# Mutating a minibinder against a Moritella DinB-like protein

Target, a DinB-like domain-containing protein from Moritella: MVIDPVEQFRMVIKGNIEGVDQGVALLTSMTNDQYCMRAKPYVNSCIGEHLRHVLDLYYALKEHVGIIDYDVRRRGALVESCRVTGLCELHKIKTWLLSLQPSMMNNKMIMSTEISMVDTLVAQVETSLIRELIFVSSHAVHHYALMDISAKLCDFDTPDNMGVAPATLTALRNDASCVQ

Starting minibinder, 69 residues: MAEIVFKIFEREDPSEIKDLQVFKRDGEYIAVVEKTDKKGEPYYNVYYFSENYKLLRTEILDEEERKNF

The predicted pose of the binder on its target:
Amino acid sequence: MVIDPVEQFRMVIKGNIEGVDQGVALLTSMTNDQYCMRAKPYVNSCIGEHLRHVLDLYYALKEHVGIIDYDVRRRGALVESCRVTGLCELHKIKTWLLSLQPSMMNNKMIMSTEISMVDTLVAQVETSLIRELIFVSSHAVHHYALMDISAKLCDFDTPDNMGVAPATLTALRNDASCVQ
Amino acid sequence: MAEIVFKIFEREDPSEIKDLQVFKRDGEYIAVVEKTDKKGEPYYNVYYFSENYKLLRTEILDEEERKNF
Repeated sequence: MVIDPVEQFRMVIKGNIEGVDQGVALLTSMTNDQYCMRAKPYVNSCIGEHLRHVLDLYYALKEHVGIIDYDVRRRGALVESCRVTGLCELHKIKTWLLSLQPSMMNNKMIMSTEISMVDTLVAQVETSLIRELIFVSSHAVHHYALMDISAKLCDFDTPDNMGVAPATLTALRNDASCVQ
Repeated sequence: MAEIVFKIFEREDPSEIKDLQVFKRDGEYIAVVEKTDKKGEPYYNVYYFSENYKLLRTEILDEEERKNF
């Protein structure tokens, strides 16, 4: 089956926007103190650090010149401790996602990442914008799940279905329809 | 929620926002933007949006008015 490339591109953009909107919903549901809380000894990072990491992945993709380097990290950036800055950066990423056009699919891209847990080994592979948007959105879901756990350990509520994978949500909808 | 936050950042300089709260009341979305005046005192720009995210009205509150809001 041949899928229309333009429609596939739009579906991937829609999925990424849904992920960014989930991040906005999360941040609007909490205070800045909650954004900075650490559920020690179980979790050593705060929600702000997880969001900064998600944003770093998007900025690596957005700002790349020829090579996407996902190992660039803004450790200590204001976004780690300032919830409003997090909302602002999410807004900038959403604006960028809305600006993407199918003609950009033909841009040549190389992705660079460290691959070894024990040595310094860097892999460089050819990739596409769609593939990297899928990667980054999937990684964001992972971090949203960790943020949700942190919130629960700190005894505050989060929006429904934080960090639940798209395929899992589809399965839950099908089970709910069967109950009727 | 994301649409309201998006619209606030179209209207407000994020570097001037100390806090942003968004909630729903009586069928309207309300965004409360905390800012600091030149004397270091807080004030609040309040934005009201319809269910369709259309800006309806705005007001400015001082700290005491915010407490009663």

The site lies on the target's helices. From the binder's first helix, A2 rests against target D21 and V24, V5 against V24 and L87, F6 against H91, and F9 against L87, C88 and H91. In the following loop, binder P14 meets target C88 and binder I17 meets target V84. The binder's first strand holds target R83 through a salt bridge from D19 and a backbone hydrogen bond from L20.

Nothing here is measured in a laboratory: all structures and binding effects are computed predictions. Each mutant is made from the best design so far, the incumbent, and compared with it. Mutations always refer to binder residues.

## F6→H

Q: What does F6→H do to the predicted strength of the complex?

A: Strengthens it. In the binder's first helix, F6 only leans against target H91. Histidine keeps that contact, adds one with target K94, and hydrogen-bonds to target D21 and H91. A ring that can donate and accept hydrogen bonds probably suits these polar surroundings better than a hydrocarbon ring. This mutant becomes the incumbent.

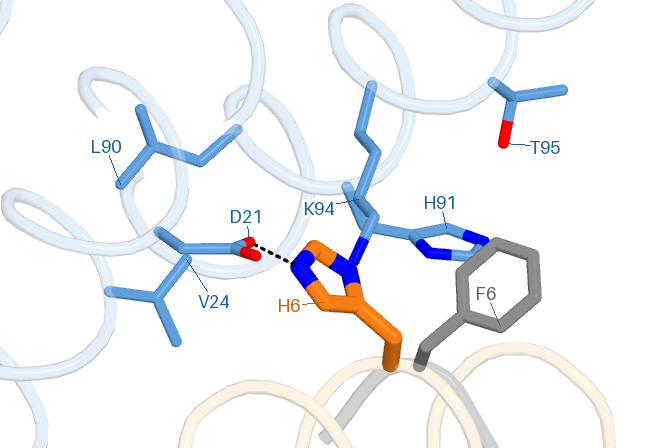
F6→H beside target D21, H91 and K94, with the old side chain gray, the new one orange and target residues blue. The close-ups each come from a single predicted structure, whose polar contacts are dashed; the text goes by what most predictions agree on, which may be fewer bonds.

## E3→W/V22→S

Q: Predict the consequence of E3→W/V22→S for target engagement.

A: Probably weaker engagement. In the incumbent, helix residue E3 forms a salt bridge with target K94, whereas tryptophan finds no lasting partner. On the first strand, V22 sits against target T28, which the smaller serine hardly reaches. Either loss could explain the decline, and both mutations are dropped.

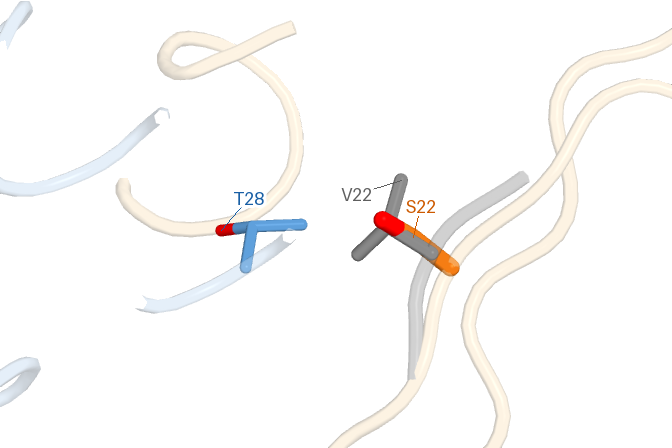
V22→S next to target T28.

## E10→D

Q: Is E10→D expected to be affinity-enhancing or affinity-reducing?

A: Expected to be neither. E10, in the first helix, only grazes target H91. Aspartate carries the same charge on a shorter side chain and hydrogen-bonds to that histidine. A new hydrogen bond need not bring a net gain, perhaps because exposed polar groups give up bonds to water to form it. The incumbent stays.

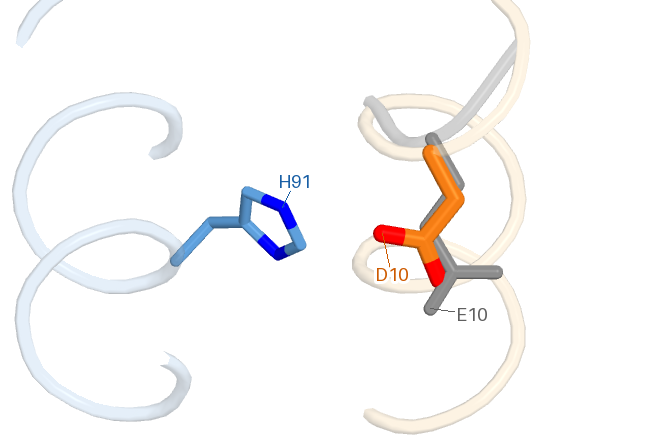
E10→D next to target H91.

## F9→Y/D19→N

Q: What happens to the modelled strength of the complex with F9→Y/D19→N?

A: It falls sharply. The mutant cannot be placed reliably on the target, so only the old contacts can guide us. Binder F9 lies among target V84, L87, C88 and H91, a largely nonpolar patch where tyrosine's hydroxyl may be unwelcome. Asparagine at 19 lacks the charge needed for the salt bridge to target R83. We cannot divide the blame, and neither mutation is kept.

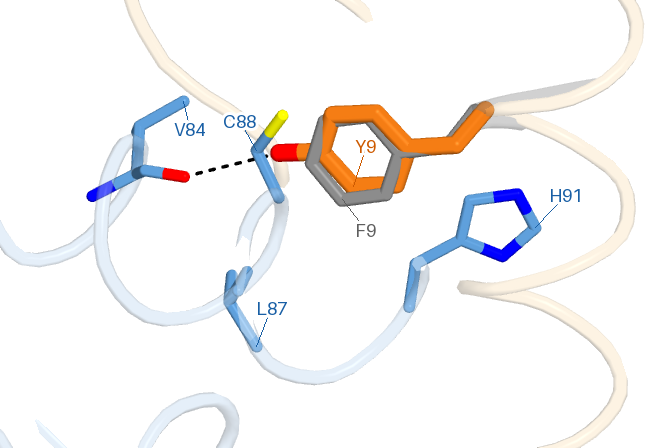
F9→Y among target V84, L87, C88 and H91.

## F9→L/E10→D

Q: Predict how F9→L/E10→D affects target engagement.

A: Probably stronger engagement. Binder L9 gives up phenylalanine's contact with target V84 but keeps L87, C88 and H91, while binder D10 again hydrogen-bonds to H91. Since E10→D alone makes little difference to the same incumbent, the gain seems to need leucine, by itself or together with aspartate. A smaller, still hydrophobic side chain may let the helix settle more comfortably. Both mutations carry forward.

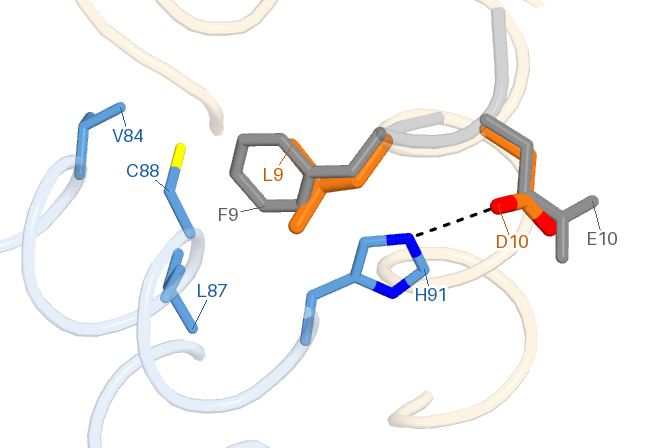
F9→L/E10→D with target V84, L87, C88 and H91.

## P14→M/E51→L

Q: Should we expect P14→M/E51→L to enhance affinity or reduce it?

A: We expect it to enhance affinity. In the loop after the first helix, P14 touches only target C88. The long, flexible methionine extends that contact to target H91 and K92. Position 51, in another loop, stays clear of the target as either residue. The contacts point to M14, but no mutant separates the two, and both join the incumbent.

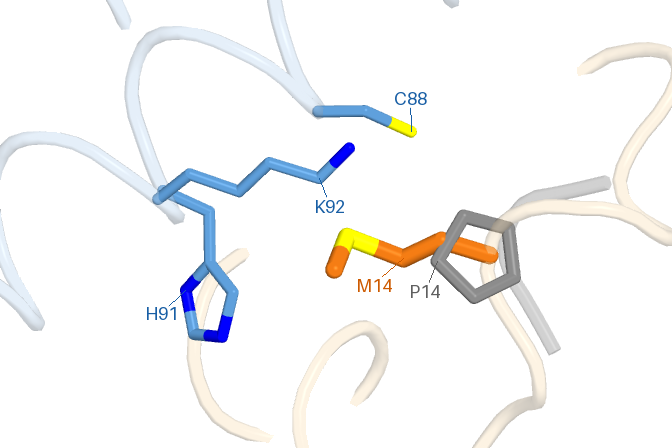
P14→M near target C88, H91 and K92.

## L20→W

Q: What does L20→W do to the computed strength of the complex?

A: Weakens it greatly, and no trustworthy bound arrangement emerges. Binder L20 hydrogen-bonds to target R83 through its backbone, which tryptophan could in principle do too. The bulky side chain may instead disturb how the strand sits against the target. L20 stays.

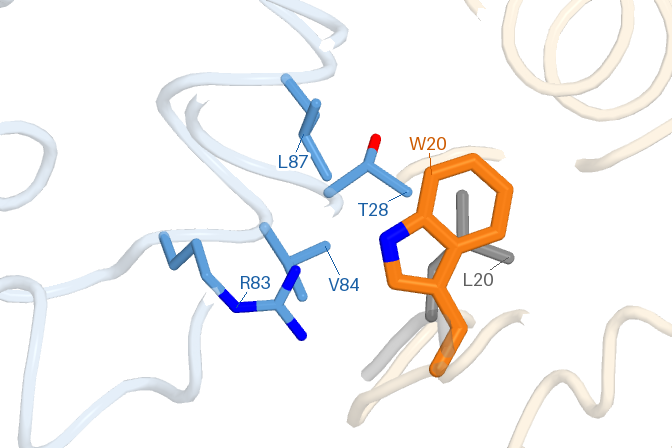
L20→W near target T28, R83, V84 and L87.

## A2→R/M14→Y

Q: Predict the consequence of A2→R/M14→Y for engagement of the target.

A: Probably much weaker engagement. At the start of the helix, arginine touches target D21 and V24 just as alanine does, with no salt bridge to show for its charge. In the loop, tyrosine keeps target C88 and K92 but loses H91. Both larger side chains may fit awkwardly, though one lost contact hardly explains so large a drop. The incumbent stands.

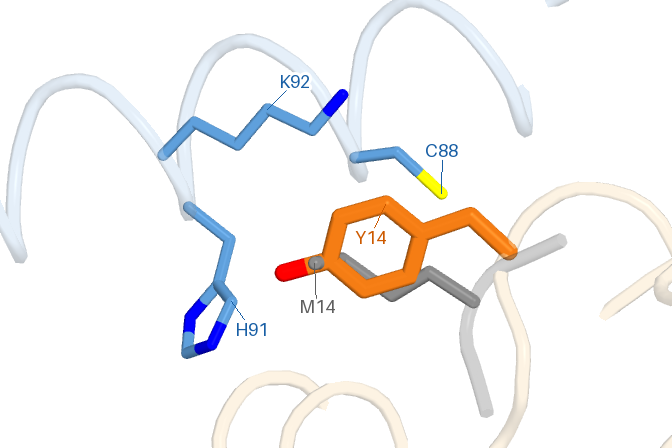
M14→Y near target C88, H91 and K92.

## H6→F/D10→E

Q: Is H6→F/D10→E expected to raise affinity or lower it?

A: Expected to lower it greatly, with the binder's placement left uncertain. These mutations restore the starting residues at positions whose side chains now hydrogen-bond to target H91, and from H6 to target D21 as well. The earlier single mutations suggest that losing H6 matters more, although D10 may count for more in this background. Both reversions are discarded.

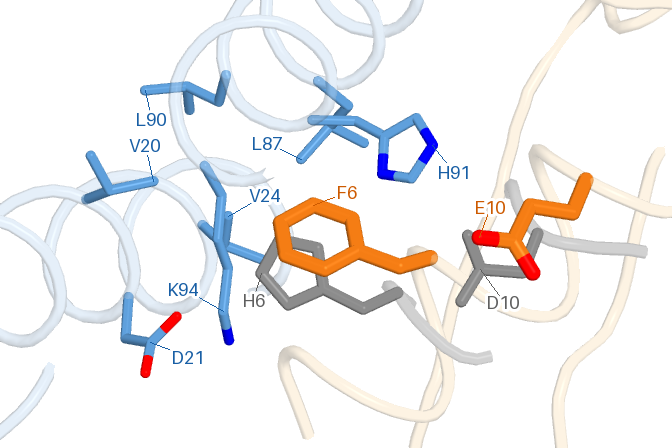
H6→F/D10→E with target residues including D21, H91 and K94.

## Q21→S/F49→Y

Q: What does Q21→S/F49→Y do to the predicted strength of the complex?

A: Nothing notable. Binder position 21, on the first strand, only brushes target R83 as either glutamine or serine. Position 49, on the third strand, has no persistent contact with the target before or after. The interface is little altered, and the incumbent remains.

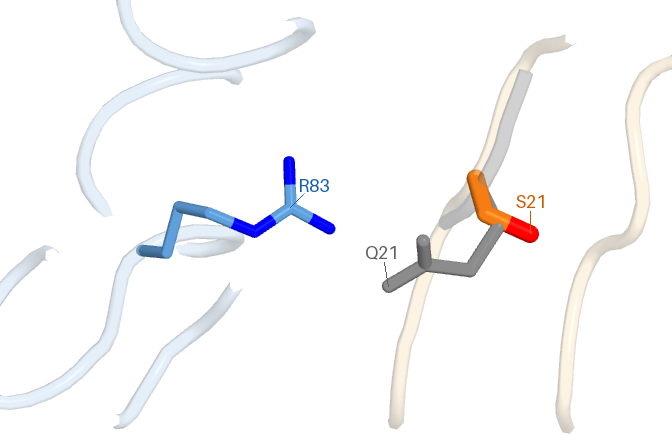
Q21→S next to target R83.

## D19→E

Q: Predict the effect of D19→E on target engagement.

A: Probably no change. The longer glutamate preserves the salt bridge to target R83 but loses the contact that D19 makes with target V84 in the incumbent. Charge appears to matter more here than exact length. D19 is retained.

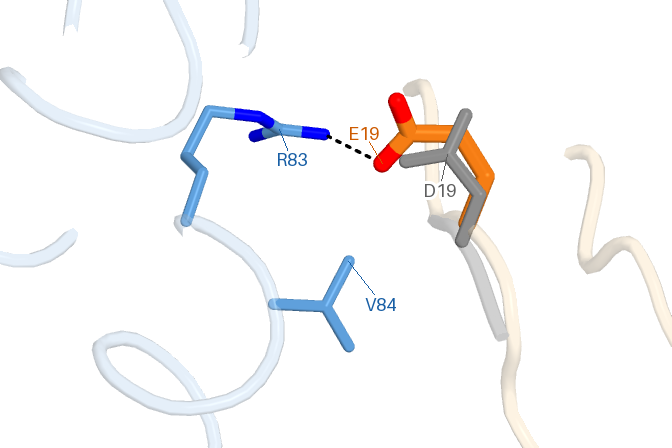
D19→E with target R83 and V84.

## L20→Y

Q: Is L20→Y expected to be affinity-enhancing or affinity-reducing?

A: Expected to be strongly reducing. Yet tyrosine keeps the backbone hydrogen bond to target R83, lies against target T28, R83 and L87, and hydrogen-bonds to T28, including its backbone. Binder M1 also gains contact with T28. These additions do not explain the result, although the similar outcome with tryptophan suggests that large aromatic residues fit poorly here. L20 stays.

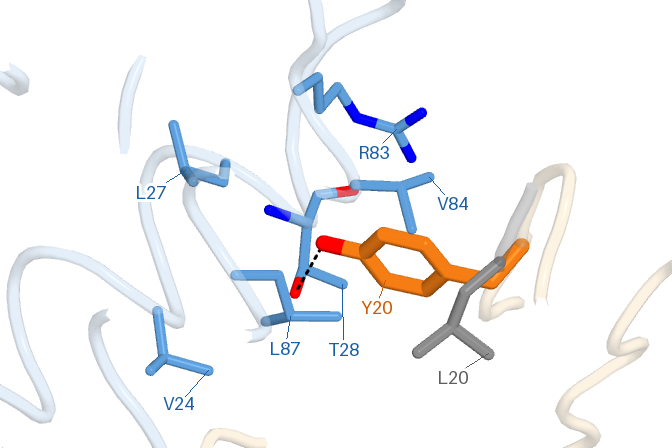
L20→Y with target residues including T28, R83 and L87.

## A2→V/D19→L

Q: How does A2→V/D19→L change the modelled strength of the complex?

A: It weakens it severely, leaving no dependable model of binding. Valine adds bulk where binder A2 meets target D21 and V24, and leucine cannot form a salt bridge with target R83. Both mutants that neutralize position 19 fare badly, as do both that enlarge position 2, but each carries a second mutation, so neither cause is isolated. The incumbent holds.

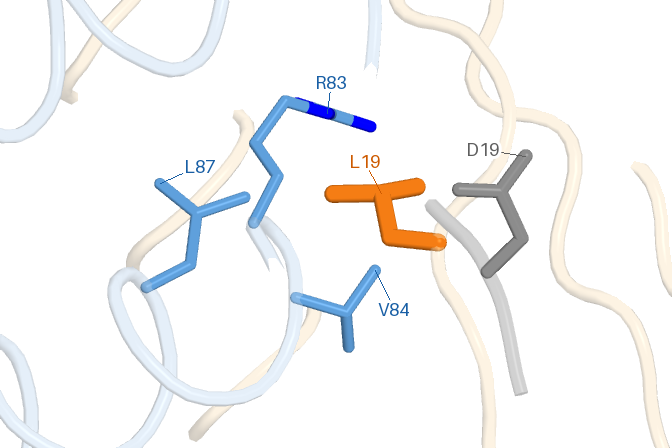
D19→L near target R83, V84 and L87, with the mutant laid onto the earlier design's pose.

## V5→L/H6→F

Q: Predict the consequence of V5→L/H6→F for target engagement.

A: Probably far weaker engagement, and again the binder has no convincing position. Leucine may crowd the spot where binder V5 touches target V24, while phenylalanine cannot make H6's hydrogen bonds to target D21 and H91. This fits the earlier preference for histidine, but leaves leucine's own effect unknown. Neither mutation is kept.

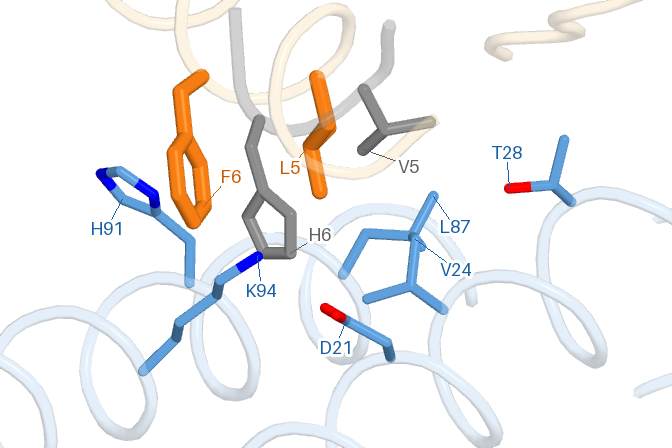
V5→L/H6→F with target residues including D21, V24, H91 and K94.

## I17→L

Q: Do we expect I17→L to enhance affinity or reduce it?

A: Neither. Both isomers rest against target V84 from the binder's loop, so this hydrophobic contact seems tolerant of where the side chain branches. I17 remains.

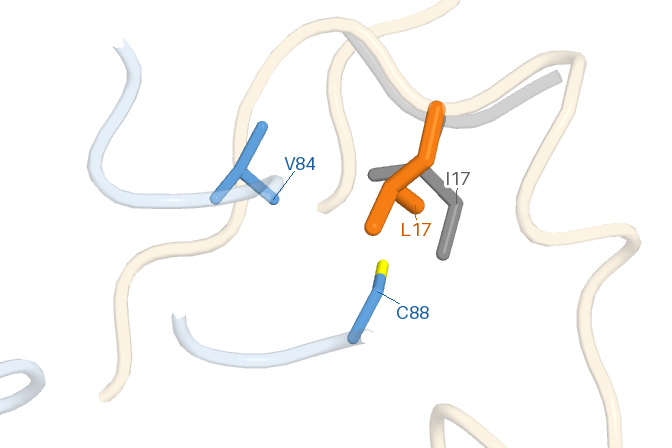
I17→L near target V84 and C88.

## The overall best design

The best design carries F6→H/F9→L/E10→D/P14→M/E51→L. It is predicted to bind far better than the start, with a confidently modelled interface.

Its sequence: MAEIVHKILDREDMSEIKDLQVFKRDGEYIAVVEKTDKKGEPYYNVYYFSLNYKLLRTEILDEEERKNF

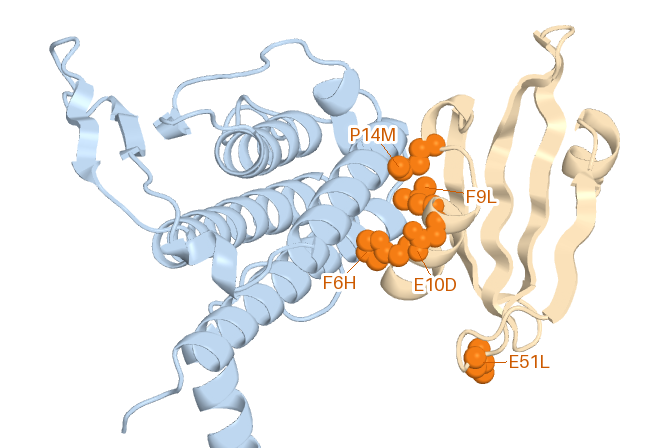
The final complex, with the target pale blue, the binder pale orange and side chains that differ from the start as orange spheres.

## What this target wants

The predictions favor a binder that surrounds target H91. Histidine at binder position 6, also bonded to target D21, has the clearest support. Leucine at 9 covers target L87, C88 and H91, alongside a hydrogen-bonding aspartate at 10. Flexible methionine at 14 reaches from target C88 to K92, though its benefit is not separated from that of L51.

Elsewhere they favor compact nonpolar residues: binder A2 and V5 against target V24, V22 against target T28, and isoleucine or leucine at 17 against target V84. Target R83 is best met by either acidic residue at 19 and the backbone of leucine at 20.

The predictions argue against large aromatics at 20, even when they add contacts, and against phenylalanine at 6. On the weaker evidence of paired mutations, they also discourage losing the charge at 3 or 19, adding bulk at 2, and placing tyrosine at 9 or 14.